Side-chain substitutions in a nanobody directed at a Halobacterium DUF188 family protein

The target was a DUF188 family protein from Halobacterium.

Target sequence: MQAVAIDTNALLLPATQPLRLFEELDRLLGDYDAVVPQAVHDELVALAAGAGETASAASVGVDLATDRCGTLRTDVSYADDALHALAVSEDVDAVVTNDGPLKERVLDAGTPVIHLRGRTQLTITRP

Starting nanobody (VHH), numbered sequentially along the chain: QWQLVESGGGLVQAGGSLRLSCTASGFTYRFDLMGWYRQTAGNEREWVAFIFGYFLPFYADSVKGRFTISRDNAKNTVYLQMNSLKPEDTAVYYCATIQLGGGGLESWGQGTPVTVSS

Predicted complex (target, then binder):
């Protein structure tokens, strides 16, 4: 059984792109558990309380995280640091992110990265 | 002390283009969003366009398809390319940064005026 941690930016995509996030994860992984570090959940909530398109996208992202993901308690306050820590500890088998710097950190830790390819699909980059 | 330095505003005819830029310096904390508000006289500031992180842009409906926000990470600079300008785009444009953790922190520039004549 695989566990994948999902970054904030990936949870913002379903509201703004024609991406079916969890259908793409199903296609790539088969059986898996989706998890969201507390820092990512908190970031989505803060965005949803704001204004503009980011608040609307984040509100959808909170619903998806709540409905489709488990939440992991972490002591790390920044979302990218929390996701990197999960990769280093091997607590997850992949990280879903479109952030270039985080992708590099996760790959350097030896953990695969799932990220957007085009507008509608996800792909896996392996260390 | 932190600064947000804006440039690129001015007077342009309807249908024209302008490119705004904003460079952030002196910040001692991370920020999650960088982008632009605008304000006309007597109105509240309007959210226009922001980049989340380094690459993910968001736009107000009134500017989608006409404005493009981008970021140069090496210079810590955000750009707003404004095409097909309309008189209703006339406003003072404010660069802003937003930190989401710890209750949210917004920092604002001094603003750069944009006037679009018909």

All complexes described here were modelled, and the binding outcomes are predictions drawn from them, not measurements.

Trial 1. The mutation Gly104→Arg, in CDR3 of the binder, ranked higher than the starting design and became the current lead. Glycine had made no steady contact with the target, whereas arginine just reached target Ala46 and Gly50, where a helix gives way to a loop. The longer side chain may have extended the interface, although so light a contact is only a partial explanation, and binder Trp47 lost its packing against target Thr54.

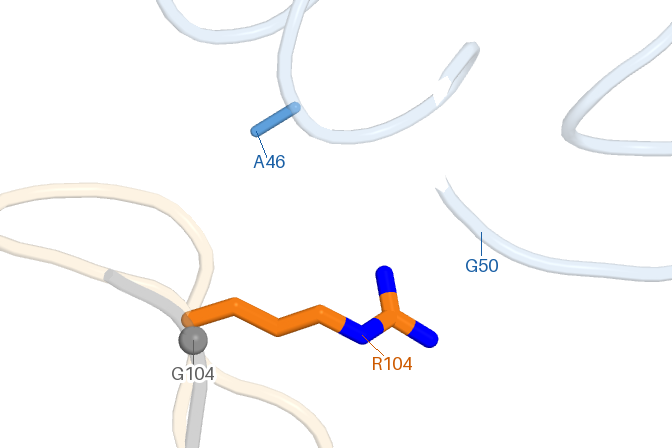
Gly104→Arg beside target Ala46 and Gly50, with the old residue in gray, the new side chain in orange and target residues in blue. Throughout, dashed lines are the polar contacts of just the one model drawn; the discussion ignores those that don't recur across predictions.

Trial 2. With Thr28→Ile in CDR1, the design came out far behind the current lead in the prediction. Threonine had no stable contact with the target, and the variant could not be placed with confidence, so the contacts do not explain the loss. One possibility is that the small polar side chain helped to maintain the shape of CDR1.

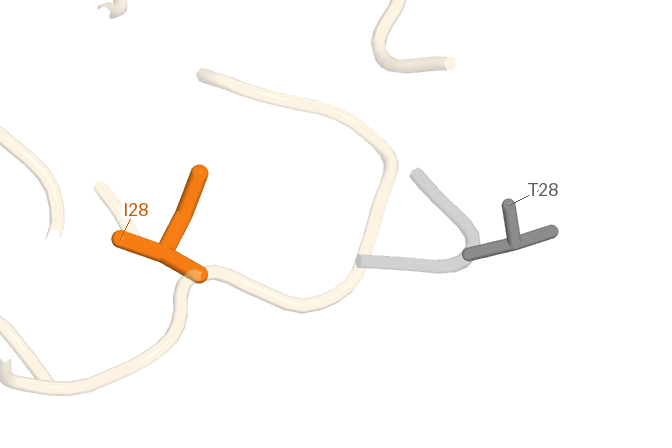
Thr28→Ile laid onto the earlier design's pose, with no target residue near enough to draw.

Trial 3. Tyr54→Gln, in CDR2, left the ranking essentially unchanged, and the current lead was kept. The tyrosine ring had rested on target Pro101, which glutamine only grazed. Since weakening this contact cost little, it was probably peripheral to the interface.

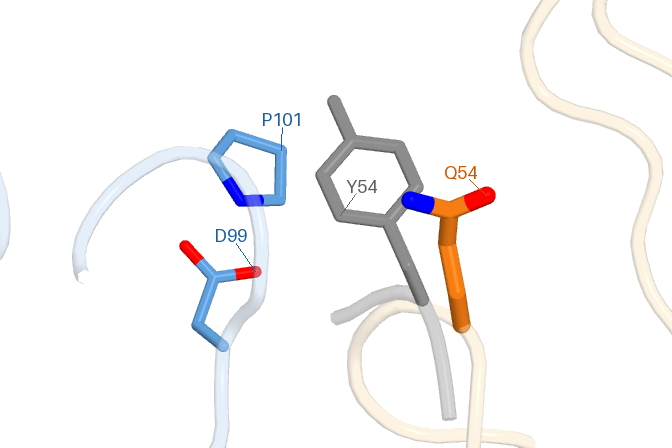
Tyr54→Gln with target Asp99 and Pro101.

Trial 4. The CDR2 mutation Leu56→Val ranked far lower than the current lead. Leucine had packed against Asn9, Leu12 and Leu13 on a helical stretch of the target, and no reliable binding pose emerged with valine. Valine is also hydrophobic, but it is shorter and branches nearer the backbone, so this largely nonpolar patch appeared to require the reach and shape of leucine.

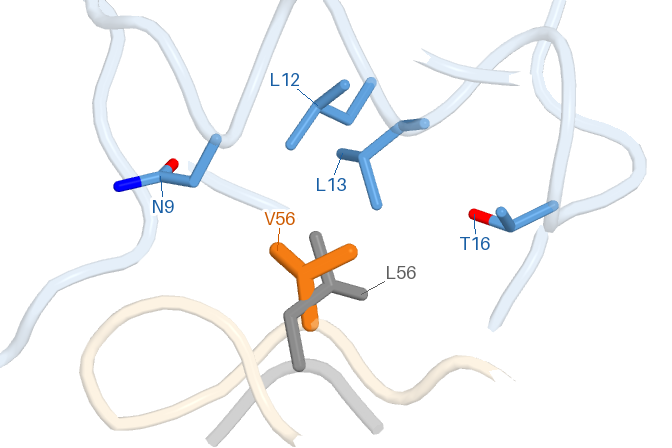
Leu56→Val with target Asn9, Leu12, Leu13 and Thr16.

Trial 5. Asp32→Tyr, in CDR1, put the design far behind in the prediction. The aspartate had lain close to target Glu43, a pairing of negative charges that would ordinarily be unfavorable. Tyrosine removed that pairing, yet left the binder's placement uncertain. The ring may have been too bulky, or the aspartate may have had a structural role that outweighed any repulsion.

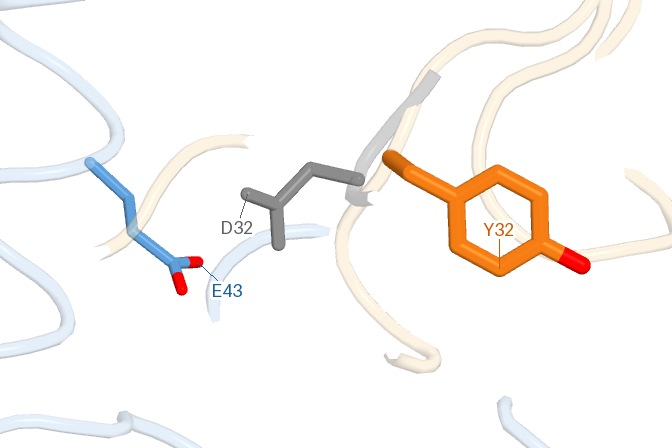
Asp32→Tyr next to target Glu43.

Trial 6. The variant carrying Tyr59→Gln in CDR2 ranked about level with the current lead and was not adopted. A backbone hydrogen bond to target Glu53 gave way to a marginal contact, and binder Arg30 lost its salt bridge to target Asp81. Neither interaction seemed decisive, and the position showed no clear need for an aromatic side chain.

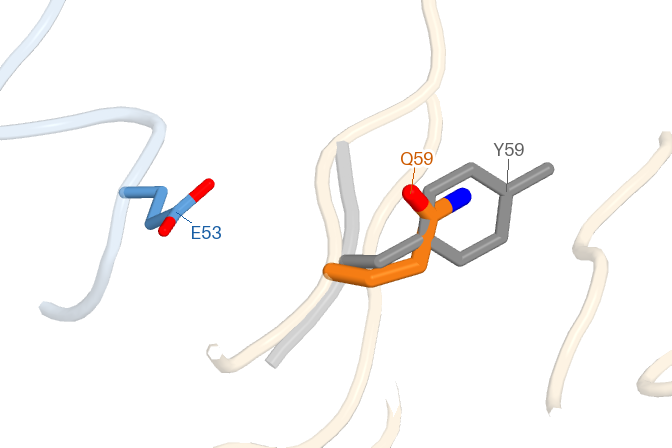
Tyr59→Gln next to target Glu53.

Trial 7. Phe58→Gln, in CDR2, ranked far lower than the current lead. The phenyl ring had lain against target Leu12, Thr16, Glu53, Thr54 and Ala57, spanning two helical segments, whereas the glutamine variant gave no dependable pose. A flexible polar amide was presumably a poor substitute for a broad nonpolar face in this position.

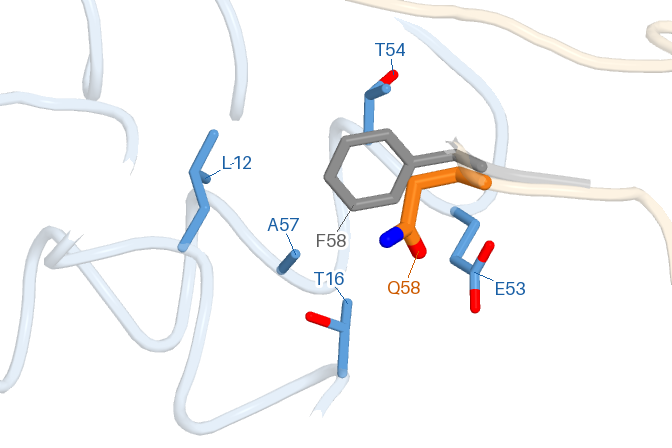
Phe58→Gln laid onto the earlier design's pose, with target Leu12, Thr16, Glu53, Thr54 and Ala57.

Trial 8. After the CDR3 mutation Gly101→Ser, the design came out behind the current lead. Where glycine had made no lasting contact, serine hydrogen-bonded to the backbone of target Ser77 and packed against target Tyr78, and binder Arg30 gained a backbone hydrogen bond to that same tyrosine. These gains do not account for the lower rank. Glycine may have allowed a loop conformation worth more than the added contacts.

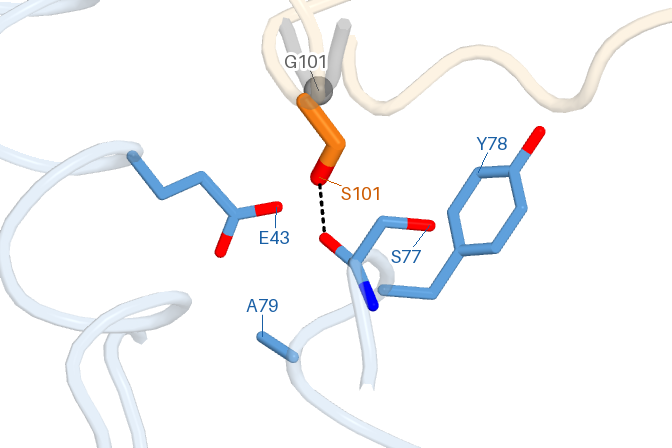
Gly101→Ser with target Glu43, Ser77, Tyr78 and Ala79.

Trial 9. Phe58→Met, in CDR2, fell far behind in the prediction. No trustworthy pose was obtained once methionine replaced the ring that had bridged the target segments bearing Leu12 and Thr54. Because methionine is nonpolar and, like glutamine, fared badly, hydrophobicity alone seemed insufficient. The flat, rigid shape of phenylalanine was the more likely requirement.

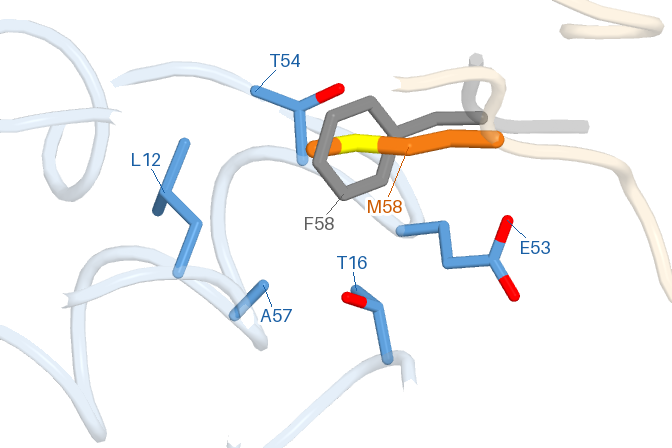
Phe58→Met with target Leu12, Thr16, Glu53, Thr54 and Ala57.

Trial 10. Phe52→Tyr, in CDR2, came out ahead in the prediction and joined Arg104 in the current lead. Phenylalanine had packed against target Thr8, Asn9, Leu12 and Leu47. Tyrosine kept those contacts and added both packing and a hydrogen bond to target Glu43. The gain probably arose because the site is a nonpolar surface with an acidic edge, so a hydroxyl could engage the carboxylate without displacing the ring.

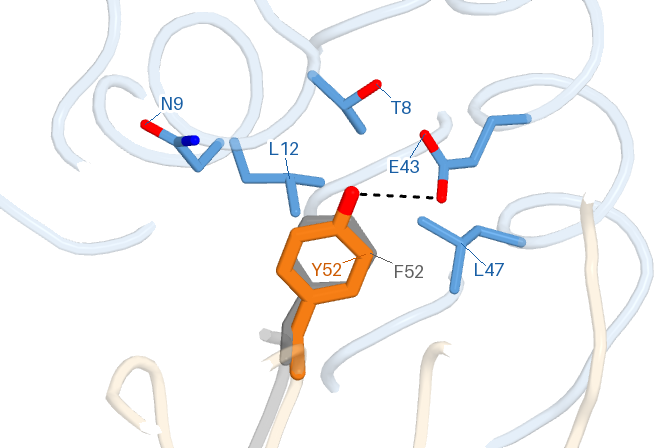
Phe52→Tyr with target Thr8, Asn9, Leu12, Glu43 and Leu47.

Trial 11. The CDR2 mutation Phe55→Val ranked far lower than the current lead. Phenylalanine had covered target Asn9 and the loop residues Asn98 and Asp99, of which valine retained only Asn98. Elsewhere, binder Trp47 lost its packing against target Ala51, and binder Arg30 came near the like-charged target Arg105. Valine was apparently too small to span helix and loop, and the binder may have shifted as a result.

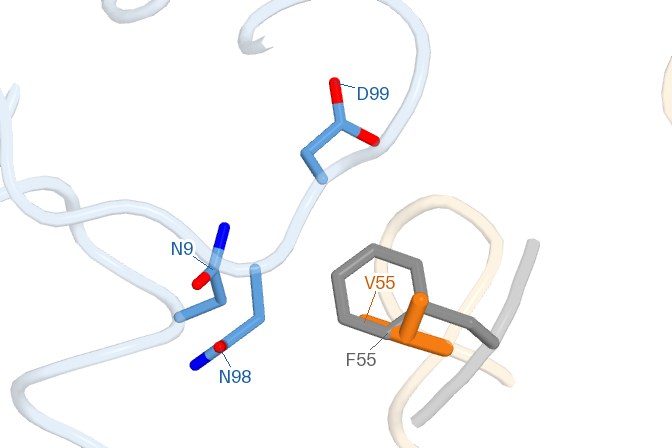
Phe55→Val with target Asn9, Asn98 and Asp99.

Trial 12. With Tyr52→Arg in CDR2, the design dropped far below the current lead. Tyrosine had combined ring packing with a hydrogen bond to target Glu43, whereas the arginine variant could not be positioned reliably. Arginine could in principle pair with that glutamate, but its charge probably suited neither target Leu12 nor Leu47. Both better-ranked residues at this position were aromatic.

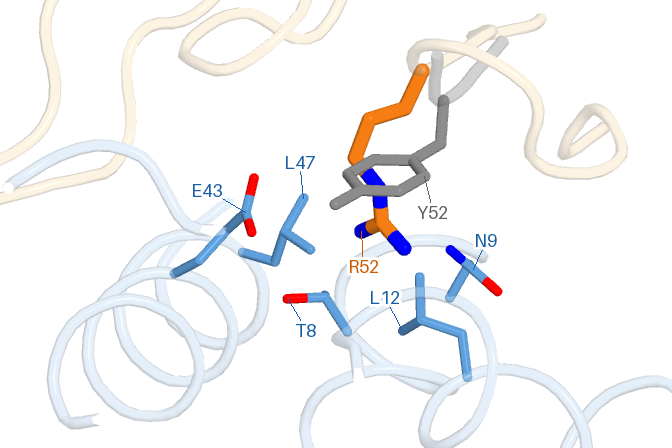
Tyr52→Arg laid onto the earlier design's pose, with target Thr8, Asn9, Leu12, Glu43 and Leu47.

Trial 13. Gly102→Thr, in CDR3, came out far behind in the prediction. Glycine had only brushed target Ser77, and the threonine variant yielded no convincing complex. So faint a contact hardly explains the result. As at position 101, the loop may have depended on the backbone freedom of glycine, which a branched side chain would restrict.

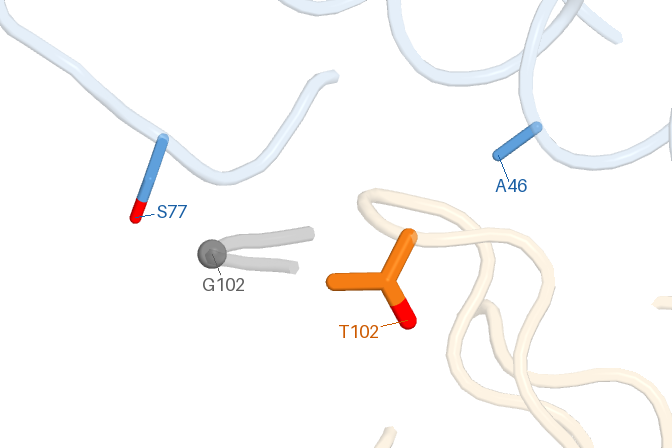
Gly102→Thr laid onto the earlier design's pose, with target Ala46 and Ser77.

Trial 14. The variant with Phe55→Glu in CDR2 ranked lower than the current lead. The ring's packing against target Asn9, Asn98 and Asp99 was reduced to glancing contacts with target Asn98 and Gly100. A carboxylate near target Asp99 may have been unfavorable, but neutral valine had caused a larger drop, so loss of the aromatic surface was the likelier common cause.

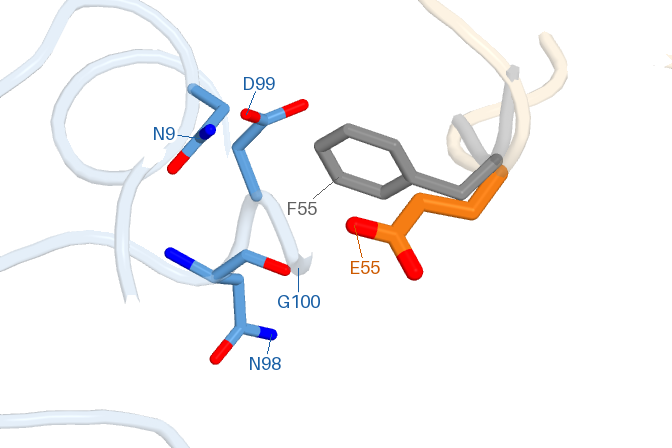
Phe55→Glu with target Asn9, Asn98, Asp99 and Gly100.

Trial 15. Asp32→Asn, in CDR1, ranked far lower than the current lead. The amide replaced the like-charge pairing with a hydrogen bond to target Glu43, but binder Phe55 lost its packing against target Asp99, as did binder Phe58 against target Leu12. The local gain may therefore have disturbed the seating of CDR2. Together with the tyrosine result, this suggested that aspartate itself helped to maintain the binding geometry.

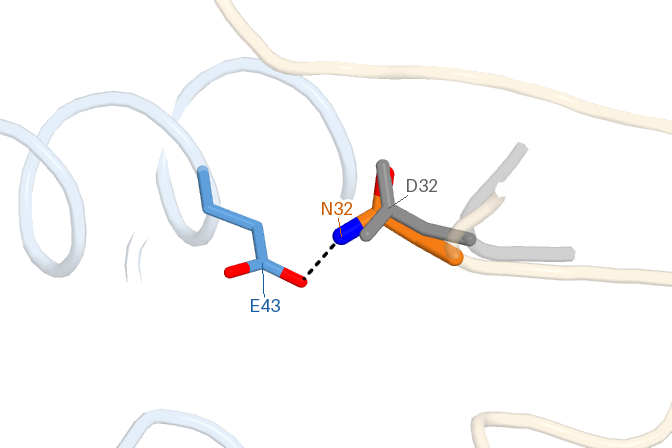
Asp32→Asn next to target Glu43.

Trial 16. Phe58→Met, now introduced into the lead containing Tyr52, again came out far behind. The ring's contacts with target Leu12, Thr16, Glu53, Thr54 and Ala57 gave way to an uncertain pose. The added hydrogen bond at binder position 52 evidently did not compensate for losing this phenylalanine.

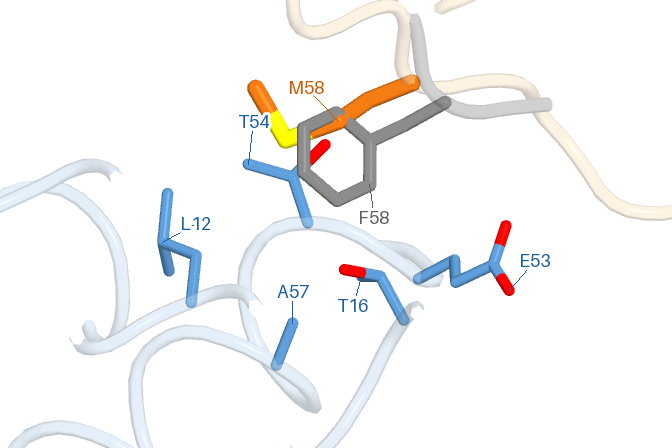
Phe58→Met among target Leu12, Thr16, Glu53, Thr54 and Ala57.

Trial 17. The CDR1 mutation Phe31→Ile ranked higher and was carried into the current lead. Neither residue made steady contact with the target, so direct contacts do not explain the gain. Binder Trp47, in the framework, did acquire a hydrogen bond to the backbone of target Ala51, which may indicate that altered packing within the nanobody adjusted its fit.

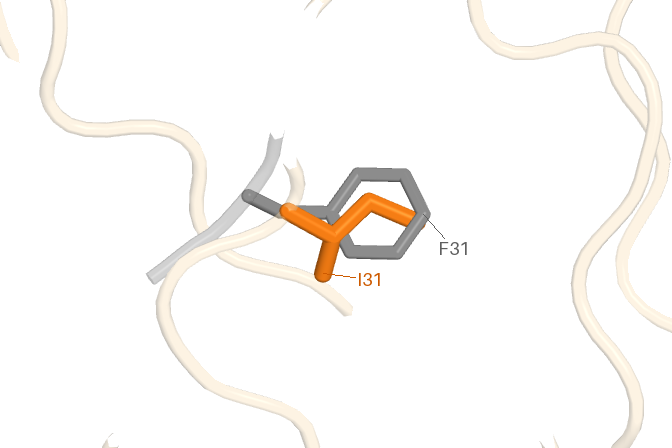
Phe31→Ile, with no target residue near enough to draw.

Trial 18. Tyr29→Leu, in CDR1, left the design far behind the current lead. Both residues touched target Tyr78 only lightly, and binder Trp47 lost its packing against target Thr54. The same loss had accompanied an improvement in trial 1, so it is a weak explanation. The tyrosine may instead have supported the conformation of CDR1.

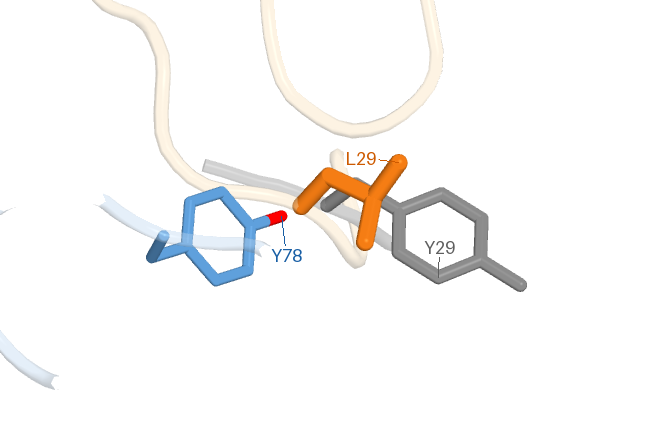
Tyr29→Leu next to target Tyr78.

The best design overall was that of trial 17, which combined Gly104→Arg, Phe52→Tyr and Phe31→Ile. It ranked far higher than the starting design, and its interface was predicted with confidence.

Final sequence: QWQLVESGGGLVQAGGSLRLSCTASGFTYRIDLMGWYRQTAGNEREWVAFIYGYFLPFYADSVKGRFTISRDNAKNTVYLQMNSLKPEDTAVYYCATIQLGGGRLESWGQGTPVTVSS

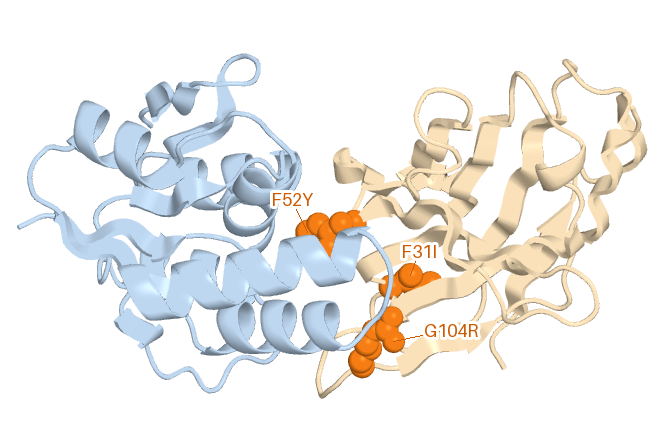
The whole final complex, with the target in pale blue, the binder in pale orange and the side chains that differ from the start as orange spheres.

Taken together, the predictions favored an interface built on large, well-fitted CDR2 side chains. Binder Tyr52, Leu56 and Phe58 converged on target Leu12, while binder Phe55 linked target Asn9 to the loop at Asn98 and Asp99. Position 52 did best with a ring able to hydrogen-bond to target Glu43, positions 55 and 58 with phenylalanine, and position 56 with the full length of leucine. Positions 54 and 59 tolerated glutamine. Outside CDR2, the predictions preferred isoleucine at 31 and arginine at 104, which in the final model packed against target Ala46 and Gly50. Binder Leu33, Trp47 and Leu100 supplied further packing, and binder Arg30 and Lys64 formed salt bridges with target Asp80 and Glu53, respectively, although none of these was varied.

The predictions disfavored replacing the rings at binder positions 52, 55 and 58 with the aliphatic, polar or charged residues tried, shortening Leu56, and adding side chains at Gly101 or Gly102. They also favored retaining binder Thr28, Tyr29 and Asp32, whose value was not apparent from their contacts. A new hydrogen bond was not sufficient by itself, and was best added, as at position 52, by a side chain that preserved the existing packing.